User: The site on this target sets a mixed chemical problem. Greasy side chains lie among lysines and acidic residues, so a binder has to shield the first from water while offering the charges partners of opposite sign. The target is a mechanosensitive ion channel from a Methanosarcinales archaeon, possibly only one domain of it, and the binder is an antibody Fv.
Target sequence: MGAVALAVKDALGDAVAGISLLVDRHFNIGEEIETMKYKGEIIDVTLRKTRLKIDDGTIVVLPNGKIDSSGWVLHEKDTDTDT
Starting heavy (H:) and light (L:) chains: VH: QVQLPESGPRLVKPSETLSLTCSVSGESISDGFYFWTWIRQHPGKGLEWIGNIDSSGTIFYSPSLKTRLTISIDTSKNQFYLRLNSATAADTAVYYCARMDFDYDDRRGFYSAMDVWGQGTTVTVSS VL: DIVMTQSPLSLPVTPGEPASISCRSSQSVLFNPRNTDLDWYLQKPGQSPQLLIYLVSGRFSGVPDRFSGSGSGTYFTLKISRVEAEDVGVYYCMQDRERPYTFGQGTKVEIK

Predicted structure:
Amino acid sequence: MGAVALAVKDALGDAVAGISLLVDRHFNIGEEIETMKYKGEIIDVTLRKTRLKIDDGTIVVLPNGKIDSSGWVLHEKDTDTDT
Amino acid sequence: QVQLPESGPRLVKPSETLSLTCSVSGESISDGFYFWTWIRQHPGKGLEWIGNIDSSGTIFYSPSLKTRLTISIDTSKNQFYLRLNSATAADTAVYYCARMDFDYDDRRGFYSAMDVWGQGTTVTVSS
Amino acid sequence: DIVMTQSPLSLPVTPGEPASISCRSSQSVLFNPRNTDLDWYLQKPGQSPQLLIYLVSGRFSGVPDRFSGSGSGTYFTLKISRVEAEDVGVYYCMQDRERPYTFGQGTKVEIK
């Protein structure tokens, strides 16, 4: 399998996973999740990538194929005591 | 087979910049999800994590080196780099590049580990 | 920073006998109830480090079953049930619970 064919396969896998994640009613912007040793808030989900804001404010860009194959944990955010 | 040869000058003068290249072969640095990592080993001492970078440009630095340290990546050359400014004798070490992978174990949970290492290159900081 | 302390630092062994290396962390390396971020690496003479154990007790691919890891909280142990000549080298525990990731000082295992 050539390098171009491998690159297309990975992109299609990320896109298929993206569709699966986007139809999941619990995988939404604003939710706190844990995947791939990162815990943070989903701030953006595109067809192929998910952006997760972690504790120090860093934004980690995760391929949707890896999220889908590795799994993810939904965390319920704690109620903010200053509201 | 994935290989991570390190390259760069073996002798660096004090106050100059230590610069190393890690060339990734056997896979594309832009595929998958890995943190491309620099580790060093001081003479007669253990291992020290320096920092890492992924293909999207997310970078983490060791706090003790952060003010002198730059890690960068060039996906078109399939390489990532280490620059450590203002070198001193304390920077003399064997420098390794390593691939940090992220995975899941059914019984034990999510983990990260450095599953592929370069052969190491010795850098001496001396007059 | 989490300080990792290994004992012993030098471990001469006789082939066929068991060996045990301990690692203590200055604070918990538990990420959540399932995830304990403690790994073991081996650096054989003249080689780069190689992964042996992840998450306290998970054997990395190709690692013989004579290697086992255990522990919890801040105290961890690597055991070799029957040491072989190829097992000589320096063993490092490592935490990747929080940055900077840190290693123990190393335990040099060598044949008597």
What is known about this pair at the outset?

Advisor: Only what a model suggests: the structures and the effects on binding are plausible computed guesses, and none of them has been measured. For the starting antibody, the model doesn't settle on one placement against the target, so early contacts are often undefined. Numbering runs sequentially along each chain. Each step is compared with the current lead, which at first is the starting design.

User: Begin with the first heavy-chain loop, CDR-H1. What does H:F33P do?

Advisor: H:F33 has no reliably placed contact to lose. Even so, the mutation makes the antibody less likely to bind, by the model, and the starting design stays the current lead. P33 has no dependable placement either, so the contacts can't explain the drop. One plain difference is that proline lacks phenylalanine's aromatic ring.

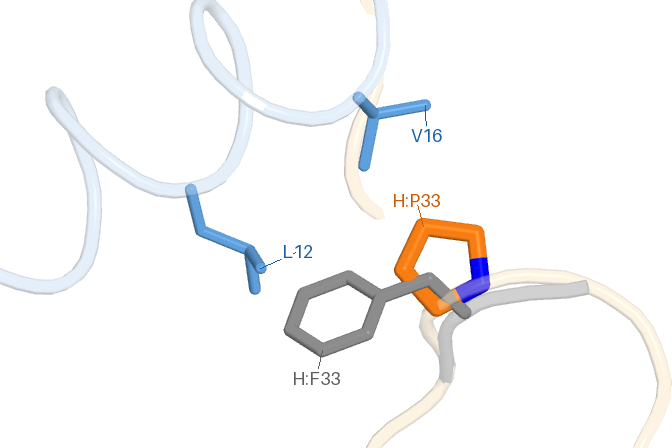
H:F33P, with the old binder laid onto the new pose, the old side chain in gray, the new one in orange and target residues L12 and V16 in blue. Dashes in these pictures mark polar contacts in a single prediction; the discussion ignores those that don't recur across predictions.

User: Now the third light-chain loop, CDR-L3. What about L:R97L?

Advisor: L:R97 also starts without a defined partner. With leucine there, the design ranks lower, and the mutation is not kept. No trustworthy contact appears for L97. The swap removes a positive charge from a site that contains acidic residues, which may matter, but the pose is too uncertain to show it.

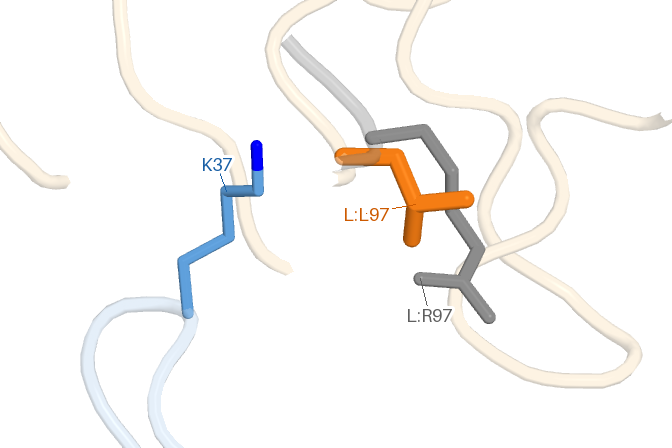
L:R97L, drawn with target K37.

User: Back in CDR-H1, does H:F35I change anything?

Advisor: H:F35 has no settled contact in the current lead. The predicted ranking hardly moves with isoleucine, so F35 stays. I35 just brushes target M36 and Y38. Both side chains are greasy, which probably makes this a mild exchange.

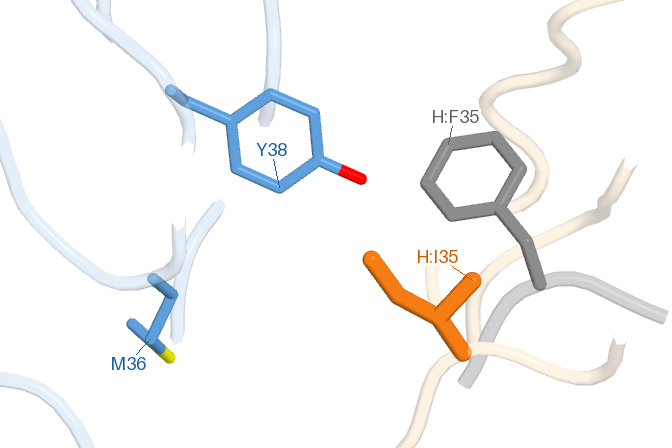
H:F35I, drawn with target residues M36 and Y38.

User: The third heavy-chain loop, CDR-H3, has a run of acidic residues. What happens with H:D103Y?

Advisor: H:D103 has no defined target contact beforehand. Tyrosine ranks higher, and H:D103Y becomes part of the current lead. Y103 makes only glancing contact with target S70, too little to account for the gain by itself. Swapping a negative charge for an aromatic ring with a hydroxyl may suit this polar spot better.

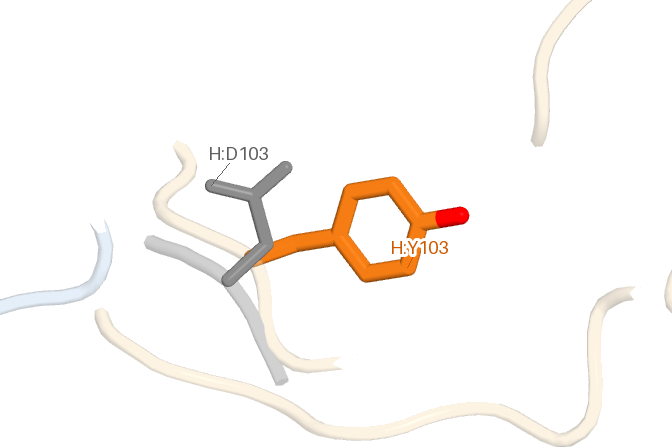
H:D103Y, with the old binder laid onto the new pose and no target residue close enough to be drawn.

User: Next door is H:F102. What does H:F102L do?

Advisor: In the current lead, H:F102 rests against target M36, K37 and K66. Leucine makes the design far less likely to bind, by the model, so F102 stays. The model no longer finds a dependable placement, and L102 has no contact that can be trusted. Leucine is greasy but has no ring, so the loss probably reflects the aromatic surface that covered the methionine and the lysine chains.

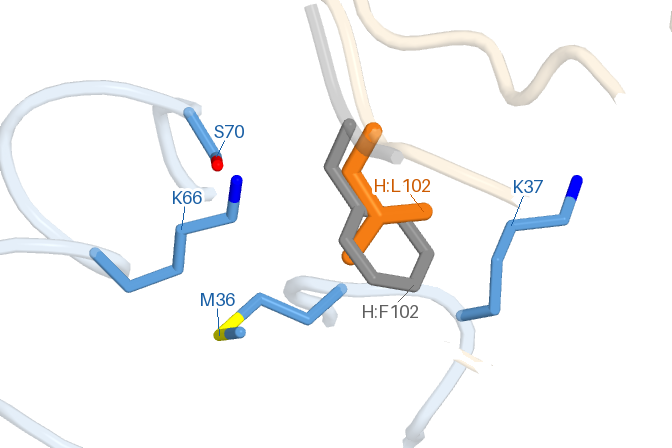
H:F102L, drawn with target residues M36, K37, K66 and S70.

User: Would a small greasy residue serve at the tyrosine just gained, as in H:Y103V?

Advisor: H:Y103 only grazes target S70. Valine there ranks lower, and Y103 is retained. V103 has no reliably placed contact. It lacks both the ring and the hydroxyl of tyrosine, a likely handicap, though so light a contact can't explain much.

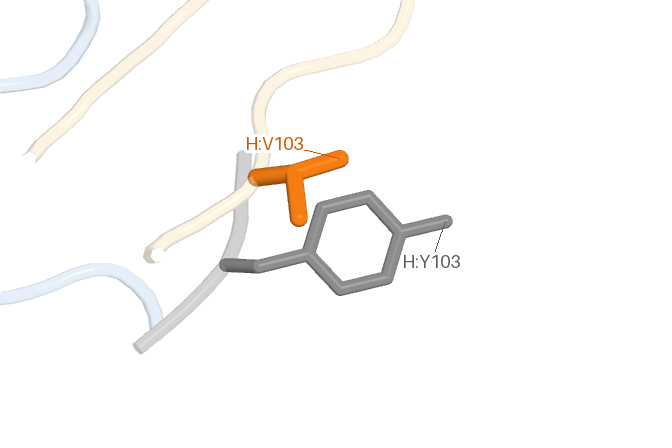
H:Y103V, with no target residue close enough to be drawn.

User: Further along CDR-H3, H:F110 becomes proline. What does H:F110P do?

Advisor: H:F110 lies against target S70, G71, W72 and V73, so the mutation gives up a broad greasy contact. Yet the design becomes far more likely to bind, by the model, and H:F110P joins H:D103Y in the current lead. P110 merely touches S70, while H:Y104 now packs against S70. The gain can't come from more contact at position 110 itself. Proline is rigid, and may hold the loop in a shape that helps its neighbors.

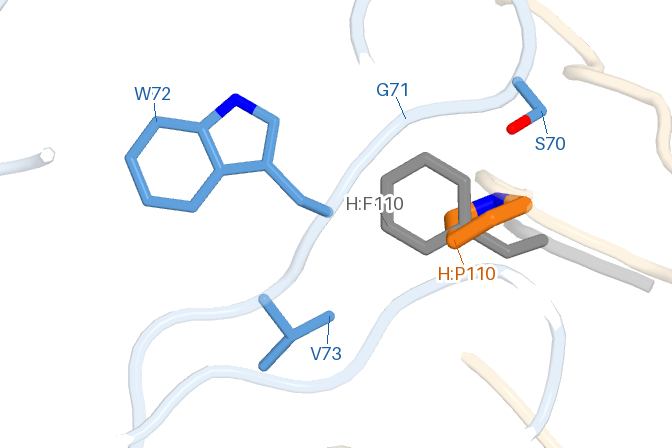
H:F110P, drawn with target residues S70, G71, W72 and V73.

User: H:Y34 is in CDR-H1, and the site has lysines. How does H:Y34D fare?

Advisor: H:Y34 makes slight contact with target K66. An acid near a lysine sounds promising, but the design ranks lower and Y34 stays. D34 keeps no lasting contact with the target, so the possible charge pair never forms in the model. The loss of the tyrosine ring may contribute.

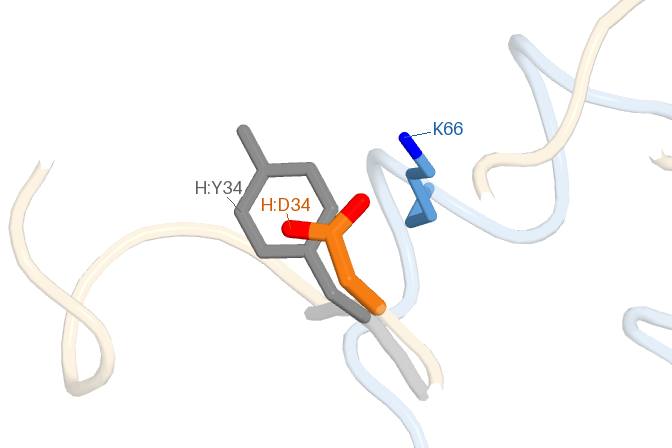
H:Y34D, drawn with target K66.

User: What if two CDR-H3 positions change together, H:Y103D + H:P110Y?

Advisor: In the current lead, H:Y103 and H:P110 each skim target S70. The pair is far less likely to bind, by the model, and neither mutation is kept. Y110 does pack on target S69 and S70, but D103 holds nothing steadily. Elsewhere, H:F60 gains packing on I54 and H:S112 a hydrogen bond to K37, while H:D101 loses its salt bridge with K66, H:F102 its packing on K66 and H:Y104 its packing on S70. Those losses probably outweigh the gains, but the result can't be divided between the two mutations.

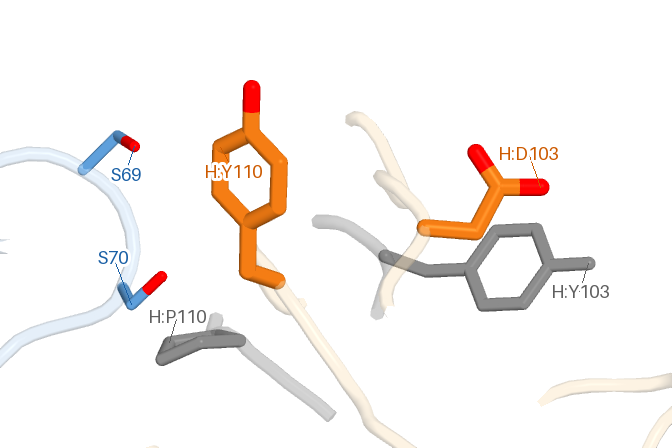
H:Y103D + H:P110Y, with the old binder laid onto the new pose and target residues S69 and S70 drawn.

User: Another pair spans CDR-H2 and CDR-H3: H:F60R + H:R108Y. What do they do?

Advisor: H:F60 packs on target Y38, and H:R108 has no lasting contact. Together the mutations rank higher, and both enter the current lead beside H:D103Y and H:F110P. R60 forms a salt bridge with target D56, while Y108 still touches nothing steadily. The new pairing of opposite charges is a reasonable explanation, but neither mutation is tested alone, so the credit stays shared.

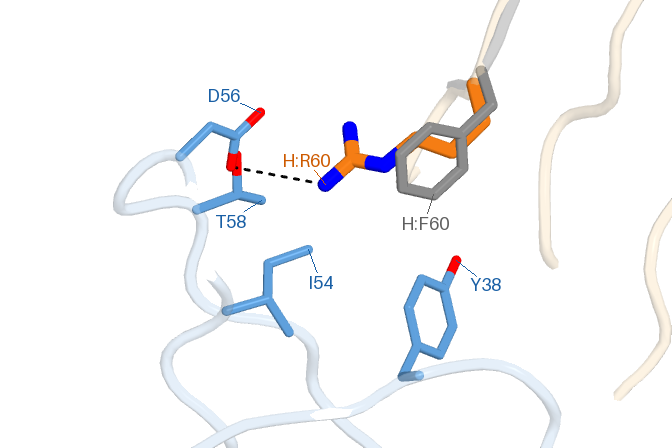
H:F60R, drawn with target residues Y38, I54, D56 and T58.

User: With the lead changed, what does H:F102L do now?

Advisor: H:F102 again covers target M36, K37 and K66. Leucine ranks lower here too, so phenylalanine remains. This time L102 reaches the same target residues, but H:Y104 loses its packing on G71. Touching the right neighbors seems not to be enough, perhaps because leucine can't offer an aromatic face.

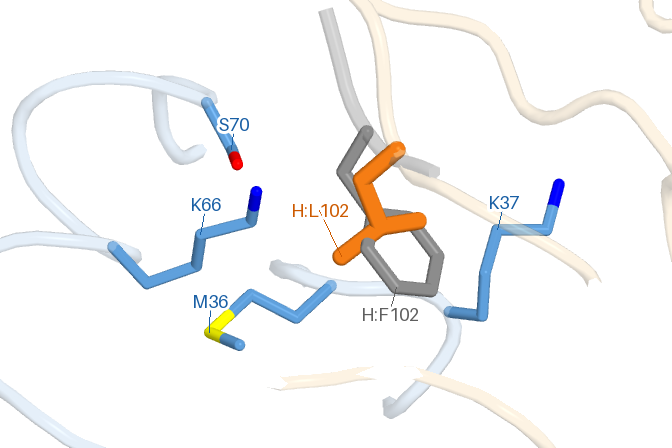
H:F102L in the newer lead, drawn with target residues M36, K37, K66 and S70.

User: In CDR-H2, what about trimming two neighbors, H:T58S + H:I59T?

Advisor: H:T58 packs on target Y38, whereas H:I59 has no steady target contact. The double mutant is less likely to bind, by the model, and the current lead stands. S58 scarcely meets Y38, and T59 still contacts nothing lasting, although H:F33 picks up packing on Y38. Serine lacks threonine's methyl group, which may explain the weaker contact, but the pair leaves the blame unassigned.

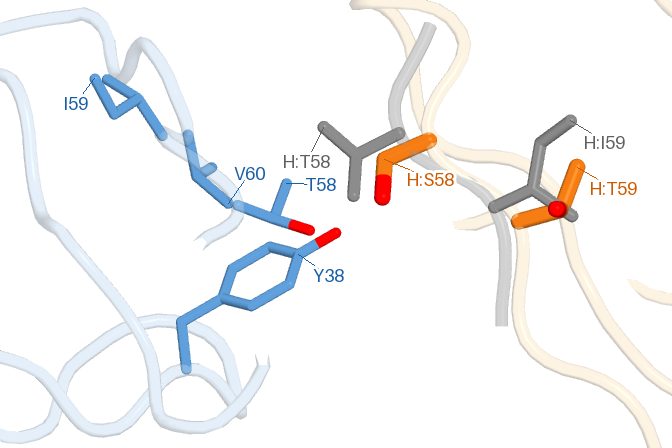
H:T58S + H:I59T, drawn with target residues Y38, T58, I59 and V60.

User: On the light chain, what does L:R34N in CDR-L1 do?

Advisor: L:R34 has no steady target contact. Its replacement leaves the ranking essentially level, so R34 stays. N34 is equally detached, which fits a position where losing a positive charge costs little.

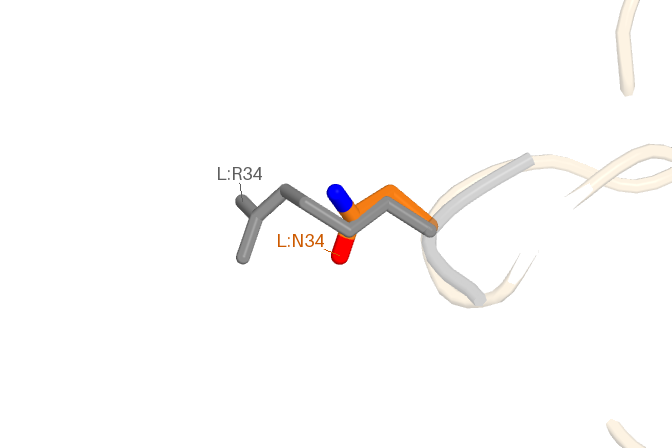
L:R34N, with no target residue close enough to be drawn.

User: H:F33 now has a defined pose. Does H:F33V work?

Advisor: H:F33 packs on target M36, L62 and P63. Valine makes the design far less likely to bind, by the model, and F33 is kept. V33 still meets those residues and adds K66. Around it, H:R60 gains a salt bridge with target D55 and H:F102 a backbone hydrogen bond to K66, but H:T58 loses its packing on Y38 and H:F102 its packing on K66. The smaller, ringless side chain probably fills this greasy patch less well.

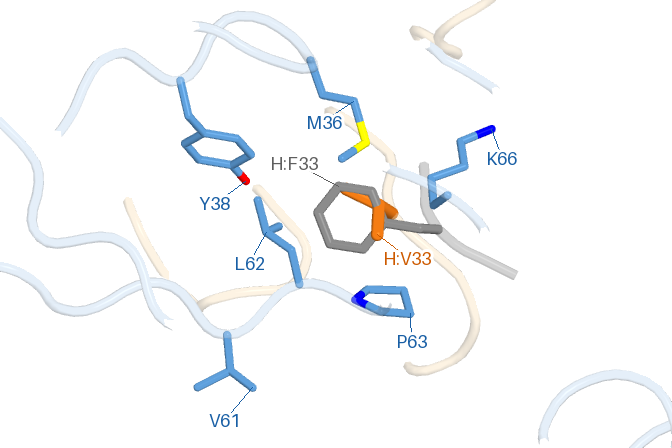
H:F33V, drawn with target residues M36, Y38, V61, L62, P63 and K66.

User: And H:T58S + H:F102L together?

Advisor: H:T58 packs on target Y38, and H:F102 on M36, K37 and K66. The combination ranks far lower, so neither mutation is adopted. S58 hardly reaches Y38, L102 keeps only K37, and H:Y104 loses G71, while H:F33 gains packing on K66. H:F102L alone, against this same lead, brings a smaller drop, so H:T58S probably adds a cost of its own, at least beside L102.

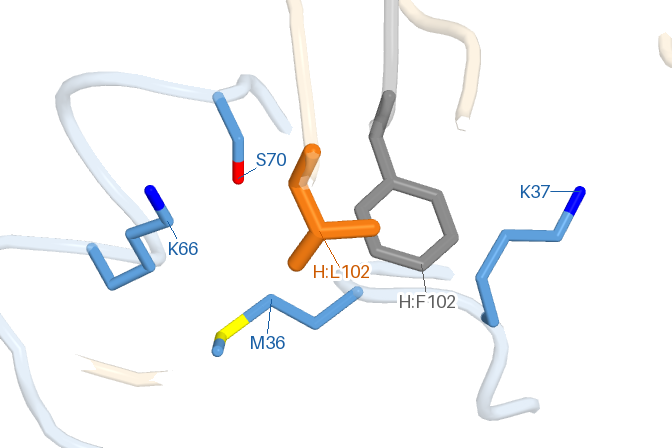
H:F102L from the step H:T58S + H:F102L, drawn with target residues M36, K37, K66 and S70.

User: Which design leads overall, and what does this target want from a binder?

Advisor: The overall best carries H:D103Y, H:F110P, H:F60R and H:R108Y. It ranks far higher than the starting design, and the model now places it with confidence.
Final heavy and light chains: VH: QVQLPESGPRLVKPSETLSLTCSVSGESISDGFYFWTWIRQHPGKGLEWIGNIDSSGTIRYSPSLKTRLTISIDTSKNQFYLRLNSATAADTAVYYCARMDFYYDDRYGPYSAMDVWGQGTTVTVSS VL: DIVMTQSPLSLPVTPGEPASISCRSSQSVLFNPRNTDLDWYLQKPGQSPQLLIYLVSGRFSGVPDRFSGSGSGTYFTLKISRVEAEDVGVYYCMQDRERPYTFGQGTKVEIK

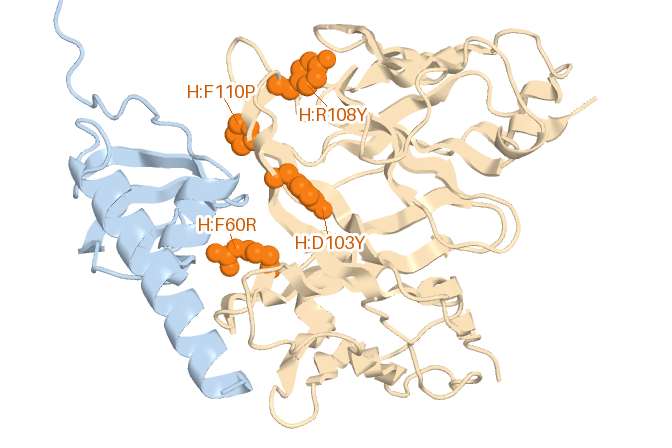
The whole final complex, with the target in pale blue, the binder in pale orange and the side chains that differ from the start as orange spheres.

The predictions favor aromatic side chains over the greasy part of the site. H:F33 covers target M36, L62 and P63, and both proline and valine fall behind there. H:F102 spans M36, K37 and K66, and leucine loses each time. H:F35 packs on K37 and Y38, but isoleucine was about level in the early, poorly defined pose, so that position may be more forgiving.

Charges need opposite partners. H:D101 pairs with target K66, L:D37 and L:D96 with K37, H:R60 with D56, and L:R97 with E34. Only the last two were tested: leucine at L:97 ranks lower, while arginine at H:60 arrived together with H:R108Y. An acid is not welcome everywhere, since H:Y34D finds no steady partner.

Near target Y38, threonine at H:58 looks better than serine, though serine was tried only in pairs. At H:103, tyrosine beats aspartate and valine despite its faint contact. Proline at H:110 is strongly favored over phenylalanine, while tyrosine there was tried only alongside H:Y103D. What to avoid, then, is shrinking the key aromatics, adding acids without a partner, and judging a mutation by its own contacts alone.